A helical minibinder against a Nostoc pentapeptide repeat protein

The site on this pentapeptide repeat-containing protein from Nostoc poses a problem of mixed charge. It consists mostly of loops, where arginines lie close to aspartates and glutamates, with glycines and a few small nonpolar side chains between them. A side chain reaching for an opposite charge can easily end up beside a like one, and any polar group that is buried needs a partner to replace the water it loses.

The target sequence, which may be one domain of the protein, was: MTPRVLKQTEINLLWQNLDSAKGKEYSLARIQALEKLVKAGESLASRDFRNTDLSSAKLRGADLRGADLSGAKLRNTDLRNTDLSSAKLSGADLSGADLSGADLRYAKNPTPEQVKSANSWKEAEYDEDFRTKLGLPPELAK

The starting design, a 64-residue minibinder that met the site with two helices, was: MSGLSPEERAAVSRAIRVRIAVVMKLVRALIRRFPGDVELKERLIEIQESLDETEDALDELERQ

Structure prediction before any mutation:
Amino acid sequence: MTPRVLKQTEINLLWQNLDSAKGKEYSLARIQALEKLVKAGESLASRDFRNTDLSSAKLRGADLRGADLSGAKLRNTDLRNTDLSSAKLSGADLSGADLSGADLRYAKNPTPEQVKSANSWKEAEYDEDFRTKLGLPPELAK
Amino acid sequence: MSGLSPEERAAVSRAIRVRIAVVMKLVRALIRRFPGDVELKERLIEIQESLDETEDALDELERQ
């Protein structure tokens, strides 16, 4: 299927739908709006997703730099090739998420147990200190 | 039909995924750098979709 580039008015409506979705519980409308925004190249950087249920969302390639995902439910979420640098991850549930190619450098408060609950966690990028906690080998020397 | 062993297919797949990740980082950086360039953004989104399709193909290759 050929990707469809959304008009600005459609993008604005998706943001309105996302902002009007309230509560922490699972919302198909929230997930669909997020997925469409990501496909449209919109950034989710620095957004507040605290305690939000984003389970099973297809967020491949998303820009989530500095997003607050504290307590978020991200079970089985497709996070391949996402930018999660500087994201806040305290208490987030990554069980079954796919982290292949994800960038978690400078992420705030991740734990080894949390990250290891995800699929392909070994194929994500981490700070050297956190790589040691994960039991991963050092990156290539500079 | 592939002439690669399962181990060779996995290694090729990993190598390609590494490069996809690098290109995806560049694509995001370009979208951020030139946010008002609609034409560029459209082309970059097309690249992302093509890379997603490539990953889907690699997923299938690894299941064989």

All structures and outcomes here were computed, and none was tested by experiment. Each step made one replacement in the parent sequence, meaning the best design up to that point, and was judged against it.

Step 1 changed valine 18 to arginine in the binder's first helix, where the valine had made no lasting contact with the target. The variant was a better predicted binder and became the parent sequence. Arg18 formed a salt bridge with the target's Glu123, although it also came near the target's Lys142. The long side chain probably reached a partner that valine could not, gaining more than the nearby positive charge cost.

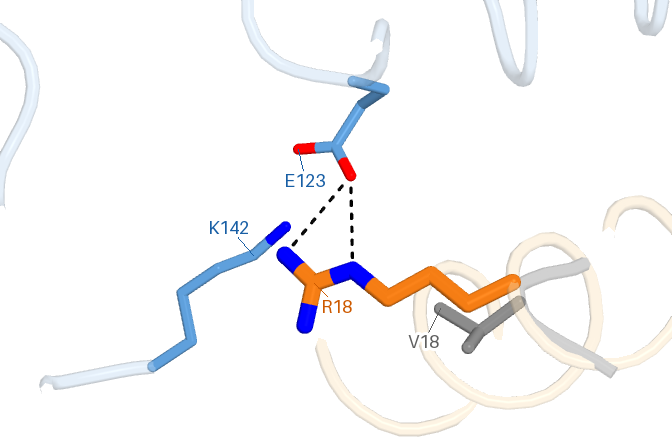
Valine 18 to arginine beside the target's Glu123 and Lys142, with the old side chain in gray, the new one in orange and target residues in blue. Throughout, dashed lines are the polar contacts of just the one model drawn; the text goes by what most predictions agree on, which may be fewer bonds.

Step 2 replaced lysine 41 with tyrosine in the second helix. The lysine had formed a salt bridge with the target's Glu42, rested against its Gly41 and hydrogen-bonded to the backbone of its Ala40. Computed binding went down, and the lysine stayed. Tyr41 kept the backbone bond and lay against the target's Val5 and Ala40, while new contacts appeared elsewhere. These apparently did not repay the lost charge pair.

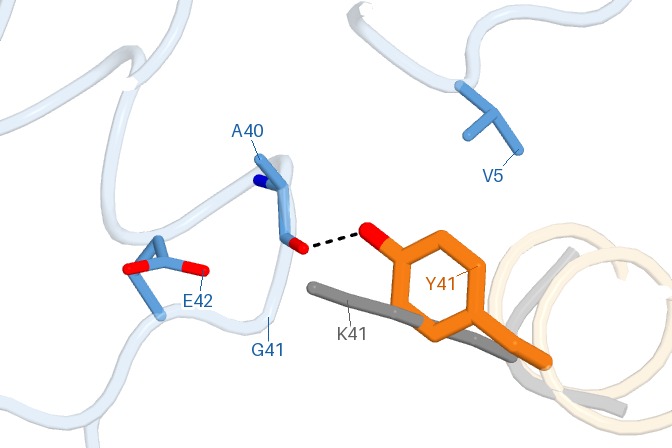
Lysine 41 to tyrosine, with the target's Val5, Ala40, Gly41 and Glu42.

Step 3 took glutamate 55 to aspartate. This second-helix glutamate had made a salt bridge with the target's Arg60 and a hydrogen bond to its Asn81. The variant ranked worse and was dropped. Asp55 still bonded to Asn81 but no longer paired with Arg60, suggesting that an acid one methylene shorter could not serve both partners.

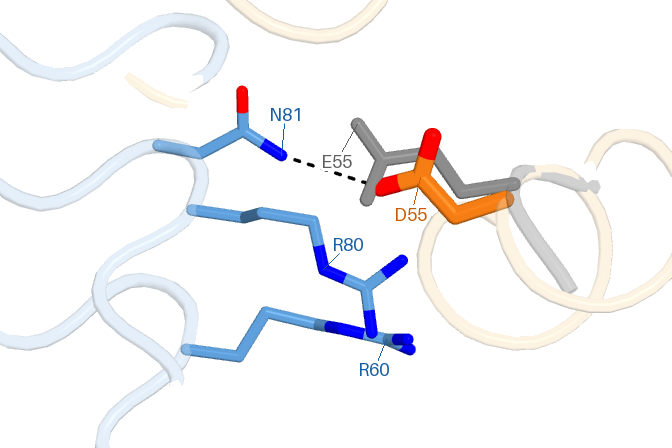
Glutamate 55 to aspartate, with the target's Arg60, Arg80 and Asn81.

In step 4, arginine 32 was changed to lysine. From the first helix, the arginine had paired with the target's Asp83 while lying along its Arg65. The replacement was predicted to be deleterious and was not kept. Lys32 remained against Arg65 but lost Asp83, so it probably bore the repulsion without the compensating attraction. Arginine's longer reach and broad guanidinium group seemed to matter here.

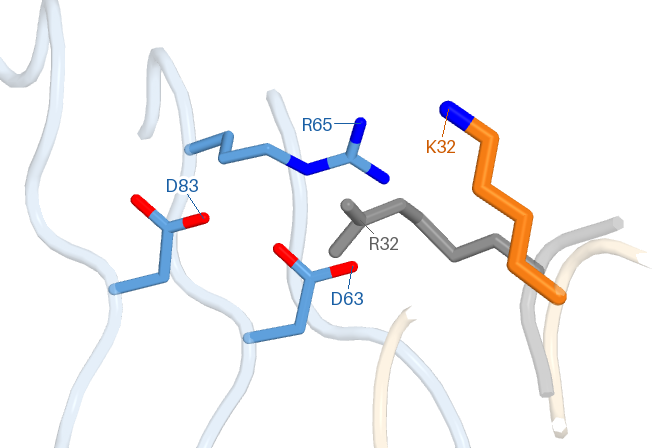
Arginine 32 to lysine, with the target's Asp63, Arg65 and Asp83.

Step 5 exchanged methionine 24 for serine in the first helix, where the methionine had leaned on the target's Asn81. Computed binding was about the same, and the parent sequence stood. Ser24 only grazed Asn81, while the binder's Lys25 gained a salt bridge with the target's Asp103. Either the methionine contributed little or the new pair offset its loss.

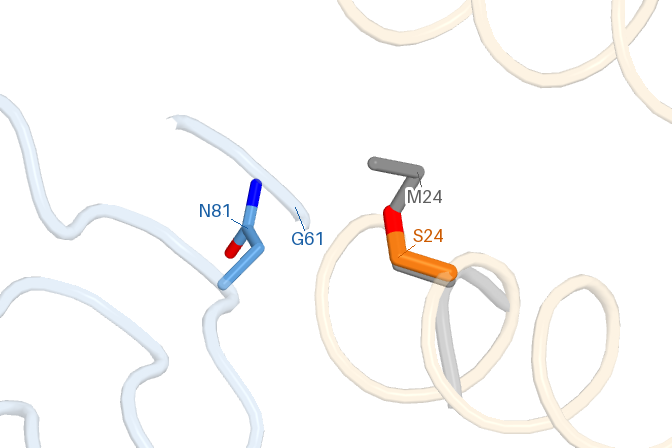
Methionine 24 to serine, with the target's Gly61 and Asn81.

Step 6 changed glutamate 55 to leucine, at the position that linked the target's Arg60 and Asn81. The variant was a far poorer predicted binder and was discarded. It could not be placed on the target with confidence, so no new contacts could be read. Leucine offers neither a charge nor side-chain hydrogen bonds, and probably left both polar partners unsatisfied.

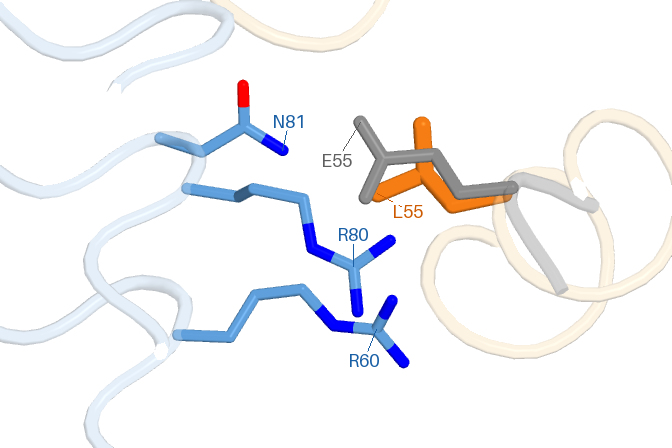
Glutamate 55 to leucine, with the target's Arg60, Arg80 and Asn81.

Step 7 turned glutamate 49 to glutamine in the second helix. In the parent sequence, the glutamate had lain against the target's Arg4 and formed a salt bridge with it. The replacement was predicted to be neutral and was not adopted. Gln49 touched the target's Pro3 instead. A pairing so near the target's N-terminus may have been too mobile to contribute much.

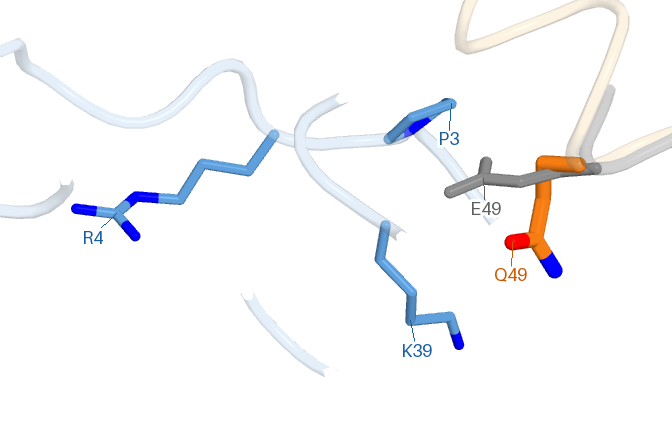
Glutamate 49 to glutamine, with the target's Pro3, Arg4 and Lys39.

Step 8 lengthened aspartate 52 to glutamate. This second-helix residue had met the target's Arg60 through a salt bridge, a backbone hydrogen bond and close packing. The ranking hardly moved, and the aspartate remained. Glu52 preserved only the packing. The loss may have been tolerated because the binder's Glu55 and Asp56 also supplied negative charge to that arginine.

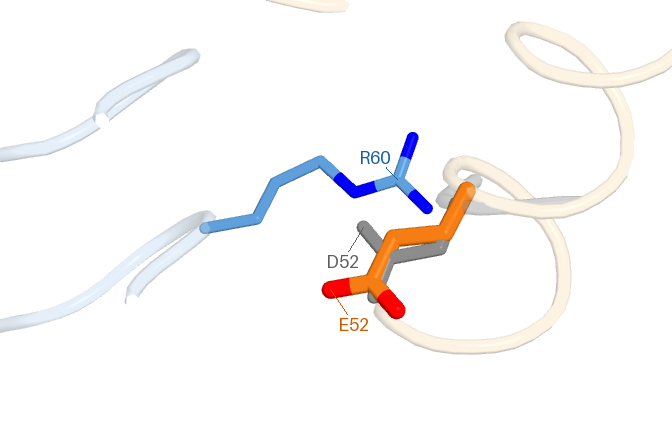
Aspartate 52 to glutamate, with the target's Arg60.

Step 9 replaced glutamate 55 with arginine, again at the contact with the target's Arg60 and Asn81. The modelled interface deteriorated sharply, and the variant was rejected. No reliable binding pose emerged. Reversing the charge presumably removed the attraction to Arg60 and set a bulky cation near both it and the target's Arg80.

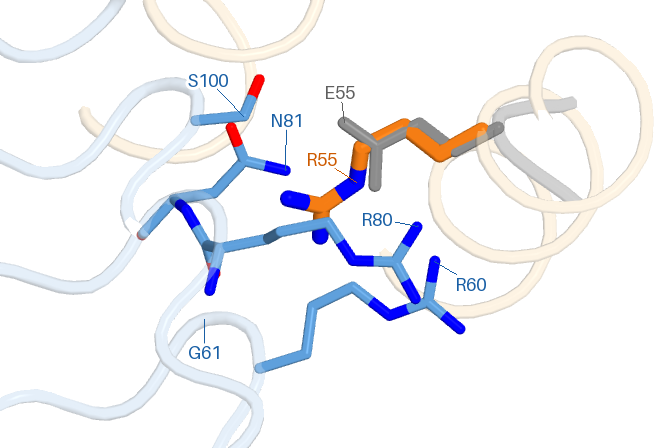
Glutamate 55 to arginine, with the variant laid onto the earlier design's pose beside the target's Arg60, Gly61, Arg80, Asn81 and Ser100.

Step 10 changed isoleucine 31 to asparagine in the first helix, where the isoleucine had only brushed the target's Gly41. Computed binding went up, and this variant, now carrying Arg18 and Asn31, became the parent sequence. Asn31 made equally little contact, so the position itself did not explain the gain. Elsewhere, the binder's Lys41 traded its bond to the backbone of target Ala40 for contact with target Val5, and the binder's Glu42 and Ile45 settled against target Arg4. A small shift in how the helices sat may have been responsible.

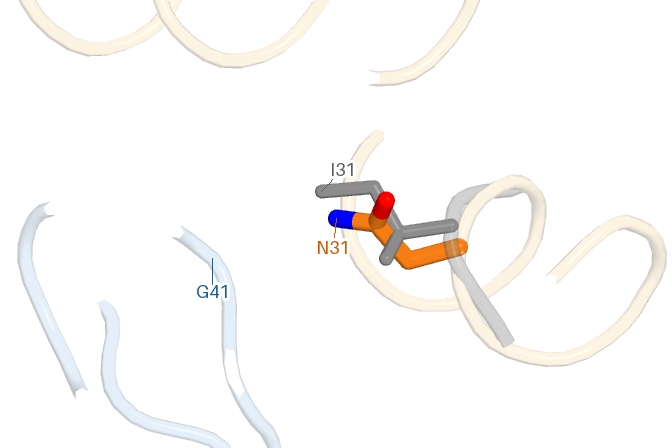
Isoleucine 31 to asparagine, with the target's Gly41.

Step 11 took arginine 17 to leucine. The only notable neighbor of this first-helix arginine on the target had been Arg80, a like charge. The variant ranked far worse and was set aside. Leu17 made no persistent contact. The binder's Ala21 lost touch with the target's Gly101, and the binder's Arg28 gained a salt bridge with the target's Asp83. These changes did not account for so large a drop, which showed that removing an apparent repulsion need not help.

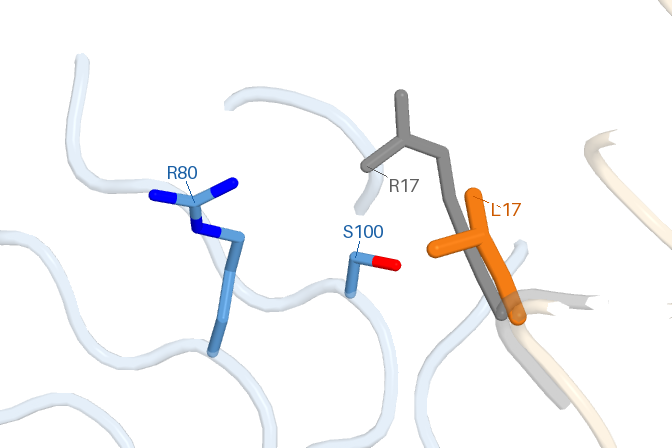
Arginine 17 to leucine, with the target's Arg80 and Ser100.

In step 12, aspartate 56 was changed to glutamate. The aspartate, on the second helix, had formed a salt bridge with the target's Arg60. The result was a poorer predicted binder, and the parent sequence was retained. Glu56 paired with both Arg60 and Arg80 of the target, so the contacts gave no evident reason for the decline. Possibly the more flexible side chain held neither arginine as well.

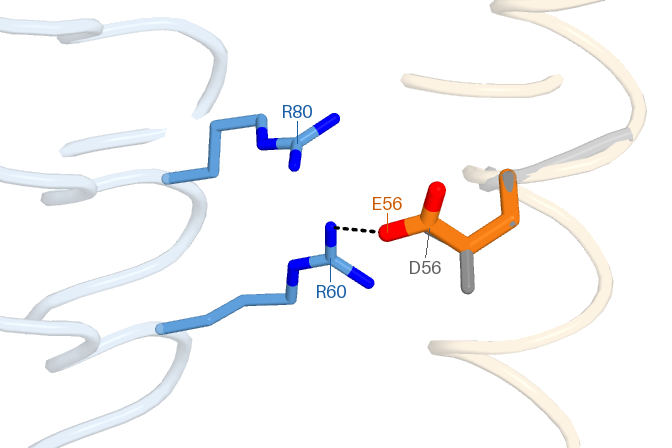
Aspartate 56 to glutamate, with the target's Arg60 and Arg80.

Step 13 replaced arginine 28 with isoleucine in the first helix. The arginine had hydrogen-bonded to the target's backbone at Gly61 and Asn81 and had lain across its Asp63 and Asp83. The modelled interface improved, and Ile28 joined Arg18 and Asn31 in the parent sequence. The isoleucine gave up the hydrogen bonds but still covered both aspartates. The arginine had not been salt-bridged to either in the preceding parent sequence, so a compact side chain may have filled the space without the cost of burying a charge.

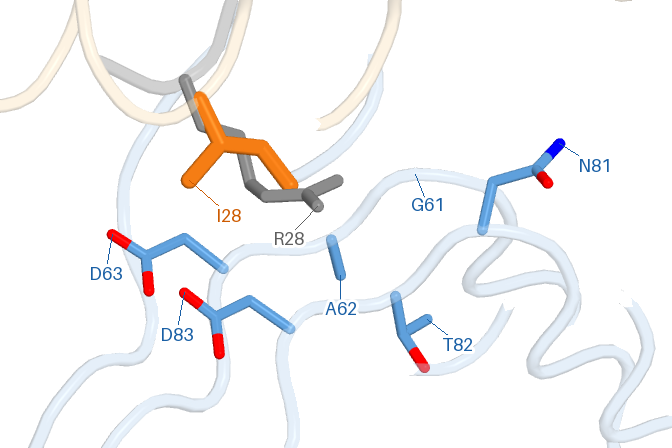
Arginine 28 to isoleucine, with the target's Gly61, Ala62, Asp63, Asn81, Thr82 and Asp83.

Step 14 swapped isoleucine 20 for leucine, at a first-helix position that had made glancing contact with the target's Asn81. This was predicted to be deleterious, and the isoleucine was kept. Leu20 had no stable contact with the target. The binder's Glu55 lost its salt bridge with target Arg60, and the binder's Glu42 and Gln48 lost hydrogen bonds to the target's backbone. All three lay on the second helix, suggesting that the altered branching disturbed how the helices fitted together.

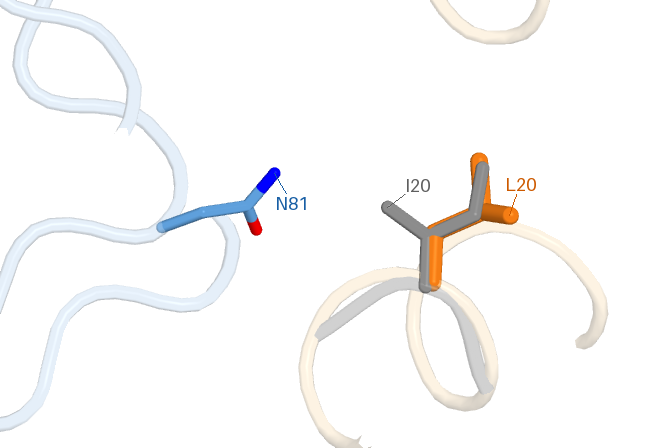
Isoleucine 20 to leucine, with the target's Asn81.

Step 15 tried methionine 24 to serine in the newer parent sequence, where the methionine rested on the target's Gly61 and Asn81. Computed binding again held about level, and the methionine stayed. Ser24 touched Asn81 and hydrogen-bonded to its backbone, while the binder's Gln48 lost its bond to the backbone of target Arg60. Bulk at position 24 appeared dispensable in both backgrounds.

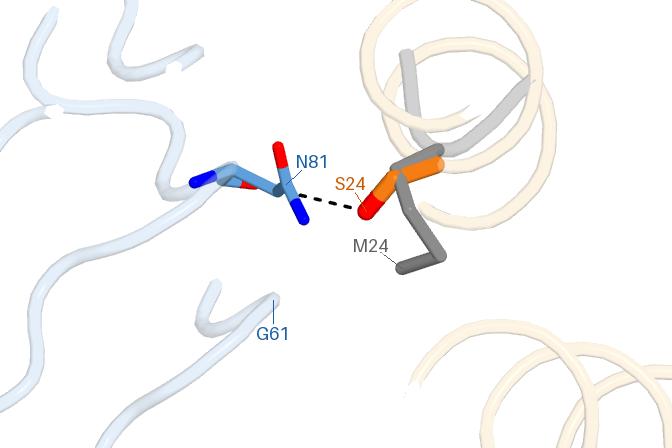
Methionine 24 to serine in the newer parent sequence, with the target's Gly61 and Asn81.

Step 16 changed aspartate 52 to glutamine, at the residue held against the target's Arg60 by charge, packing and a backbone hydrogen bond. The variant ranked about the same and was not carried forward. Gln52 retained the packing and backbone bond without the salt bridge, and the binder's Glu42 and Gln48 lost bonds to the target's backbone. As with glutamate here, the result implied that this particular salt bridge was expendable.

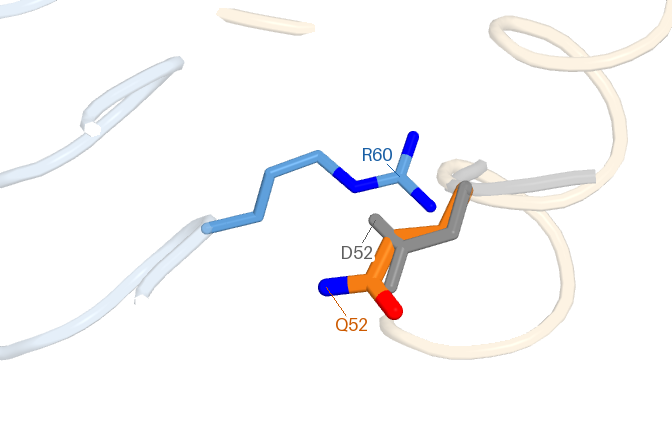
Aspartate 52 to glutamine, with the target's Arg60.

Step 17 replaced alanine 29 with asparagine, at a first-helix position with no regular target contact. The predicted effect was neutral, so the alanine remained. Asn29 just reached the target's Arg65, probably too lightly to matter.

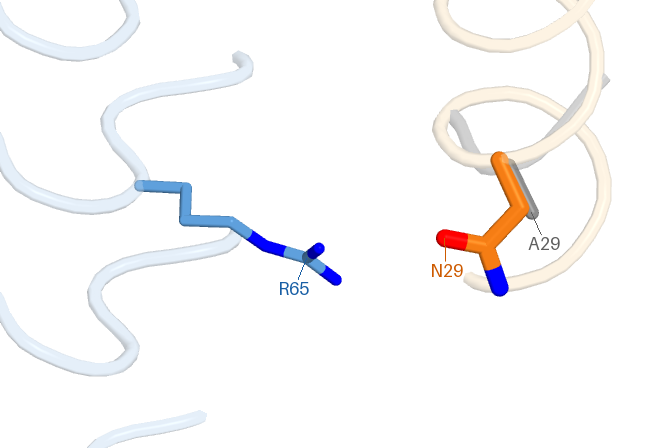
Alanine 29 to asparagine, with the target's Arg65.

Step 18 took threonine 54 to isoleucine in the second helix, where the threonine had stood clear of the target. Computed binding was essentially unchanged, and the replacement was not kept. Ile54 also stood clear. The binder's Asn31 gained a hydrogen bond to the backbone of target Gly41, while its Glu42 and Asp52 lost bonds involving backbone atoms, changes that were apparently minor or offsetting.

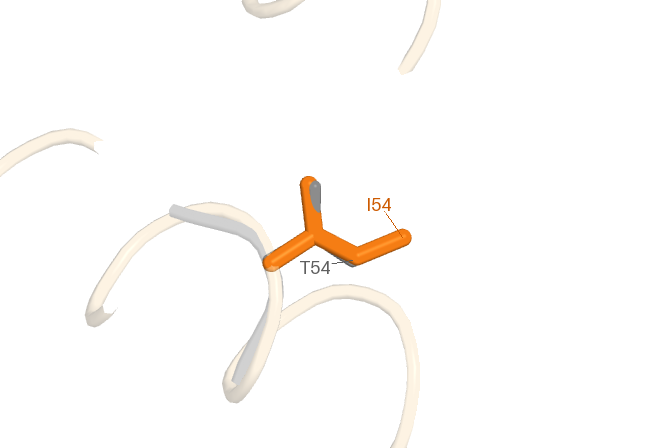
Threonine 54 to isoleucine, with no target residue close enough to be drawn.

The best design overall came from step 13 and combined valine 18 to arginine, isoleucine 31 to asparagine and arginine 28 to isoleucine. It was a far better predicted binder than the starting design, and its interface was modelled with confidence.

Its sequence was: MSGLSPEERAAVSRAIRRRIAVVMKLVIALNRRFPGDVELKERLIEIQESLDETEDALDELERQ

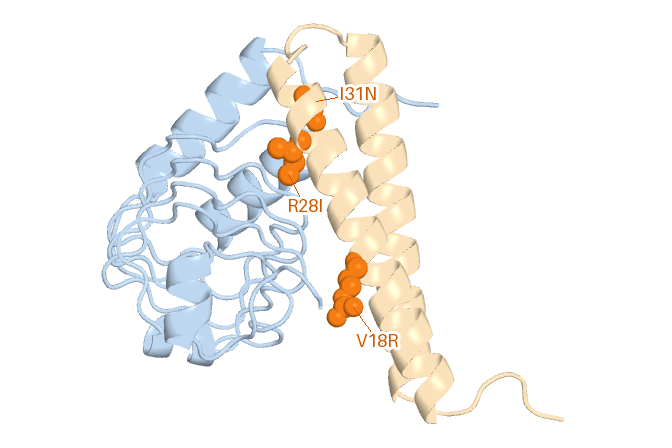
The whole final complex, with the target in pale blue, the binder in pale orange and the side chains that differ from the start as orange spheres.

The predictions favored a binder that faced the target's Arg60 and Arg80 with acids from its second helix. Glutamate at 55, reaching both Arg60 and Asn81, was the clearest requirement, since shorter, nonpolar and positive substitutes all fared worse. Aspartate was preferred to glutamate at 56, and the binder's Asp59 paired with Arg80, though it was never varied. Facing the target's acids, the predictions favored arginine at 18 for Glu123, arginine over lysine at 32 for Asp63 and Asp83, and lysine over tyrosine at 41 for the target's Glu42. At 28 they preferred compact, nonpolar isoleucine to arginine, and at 31 asparagine to isoleucine, perhaps for indirect reasons.

Binder positions 24, 29, 49, 52 and 54 tolerated the replacements tried. The predictions argued against leucine in place of Arg17 or Ile20, although neither residue looked important from its contacts. They also argued against assuming that a replacement of the same charge was safe, or that an added salt bridge would always help.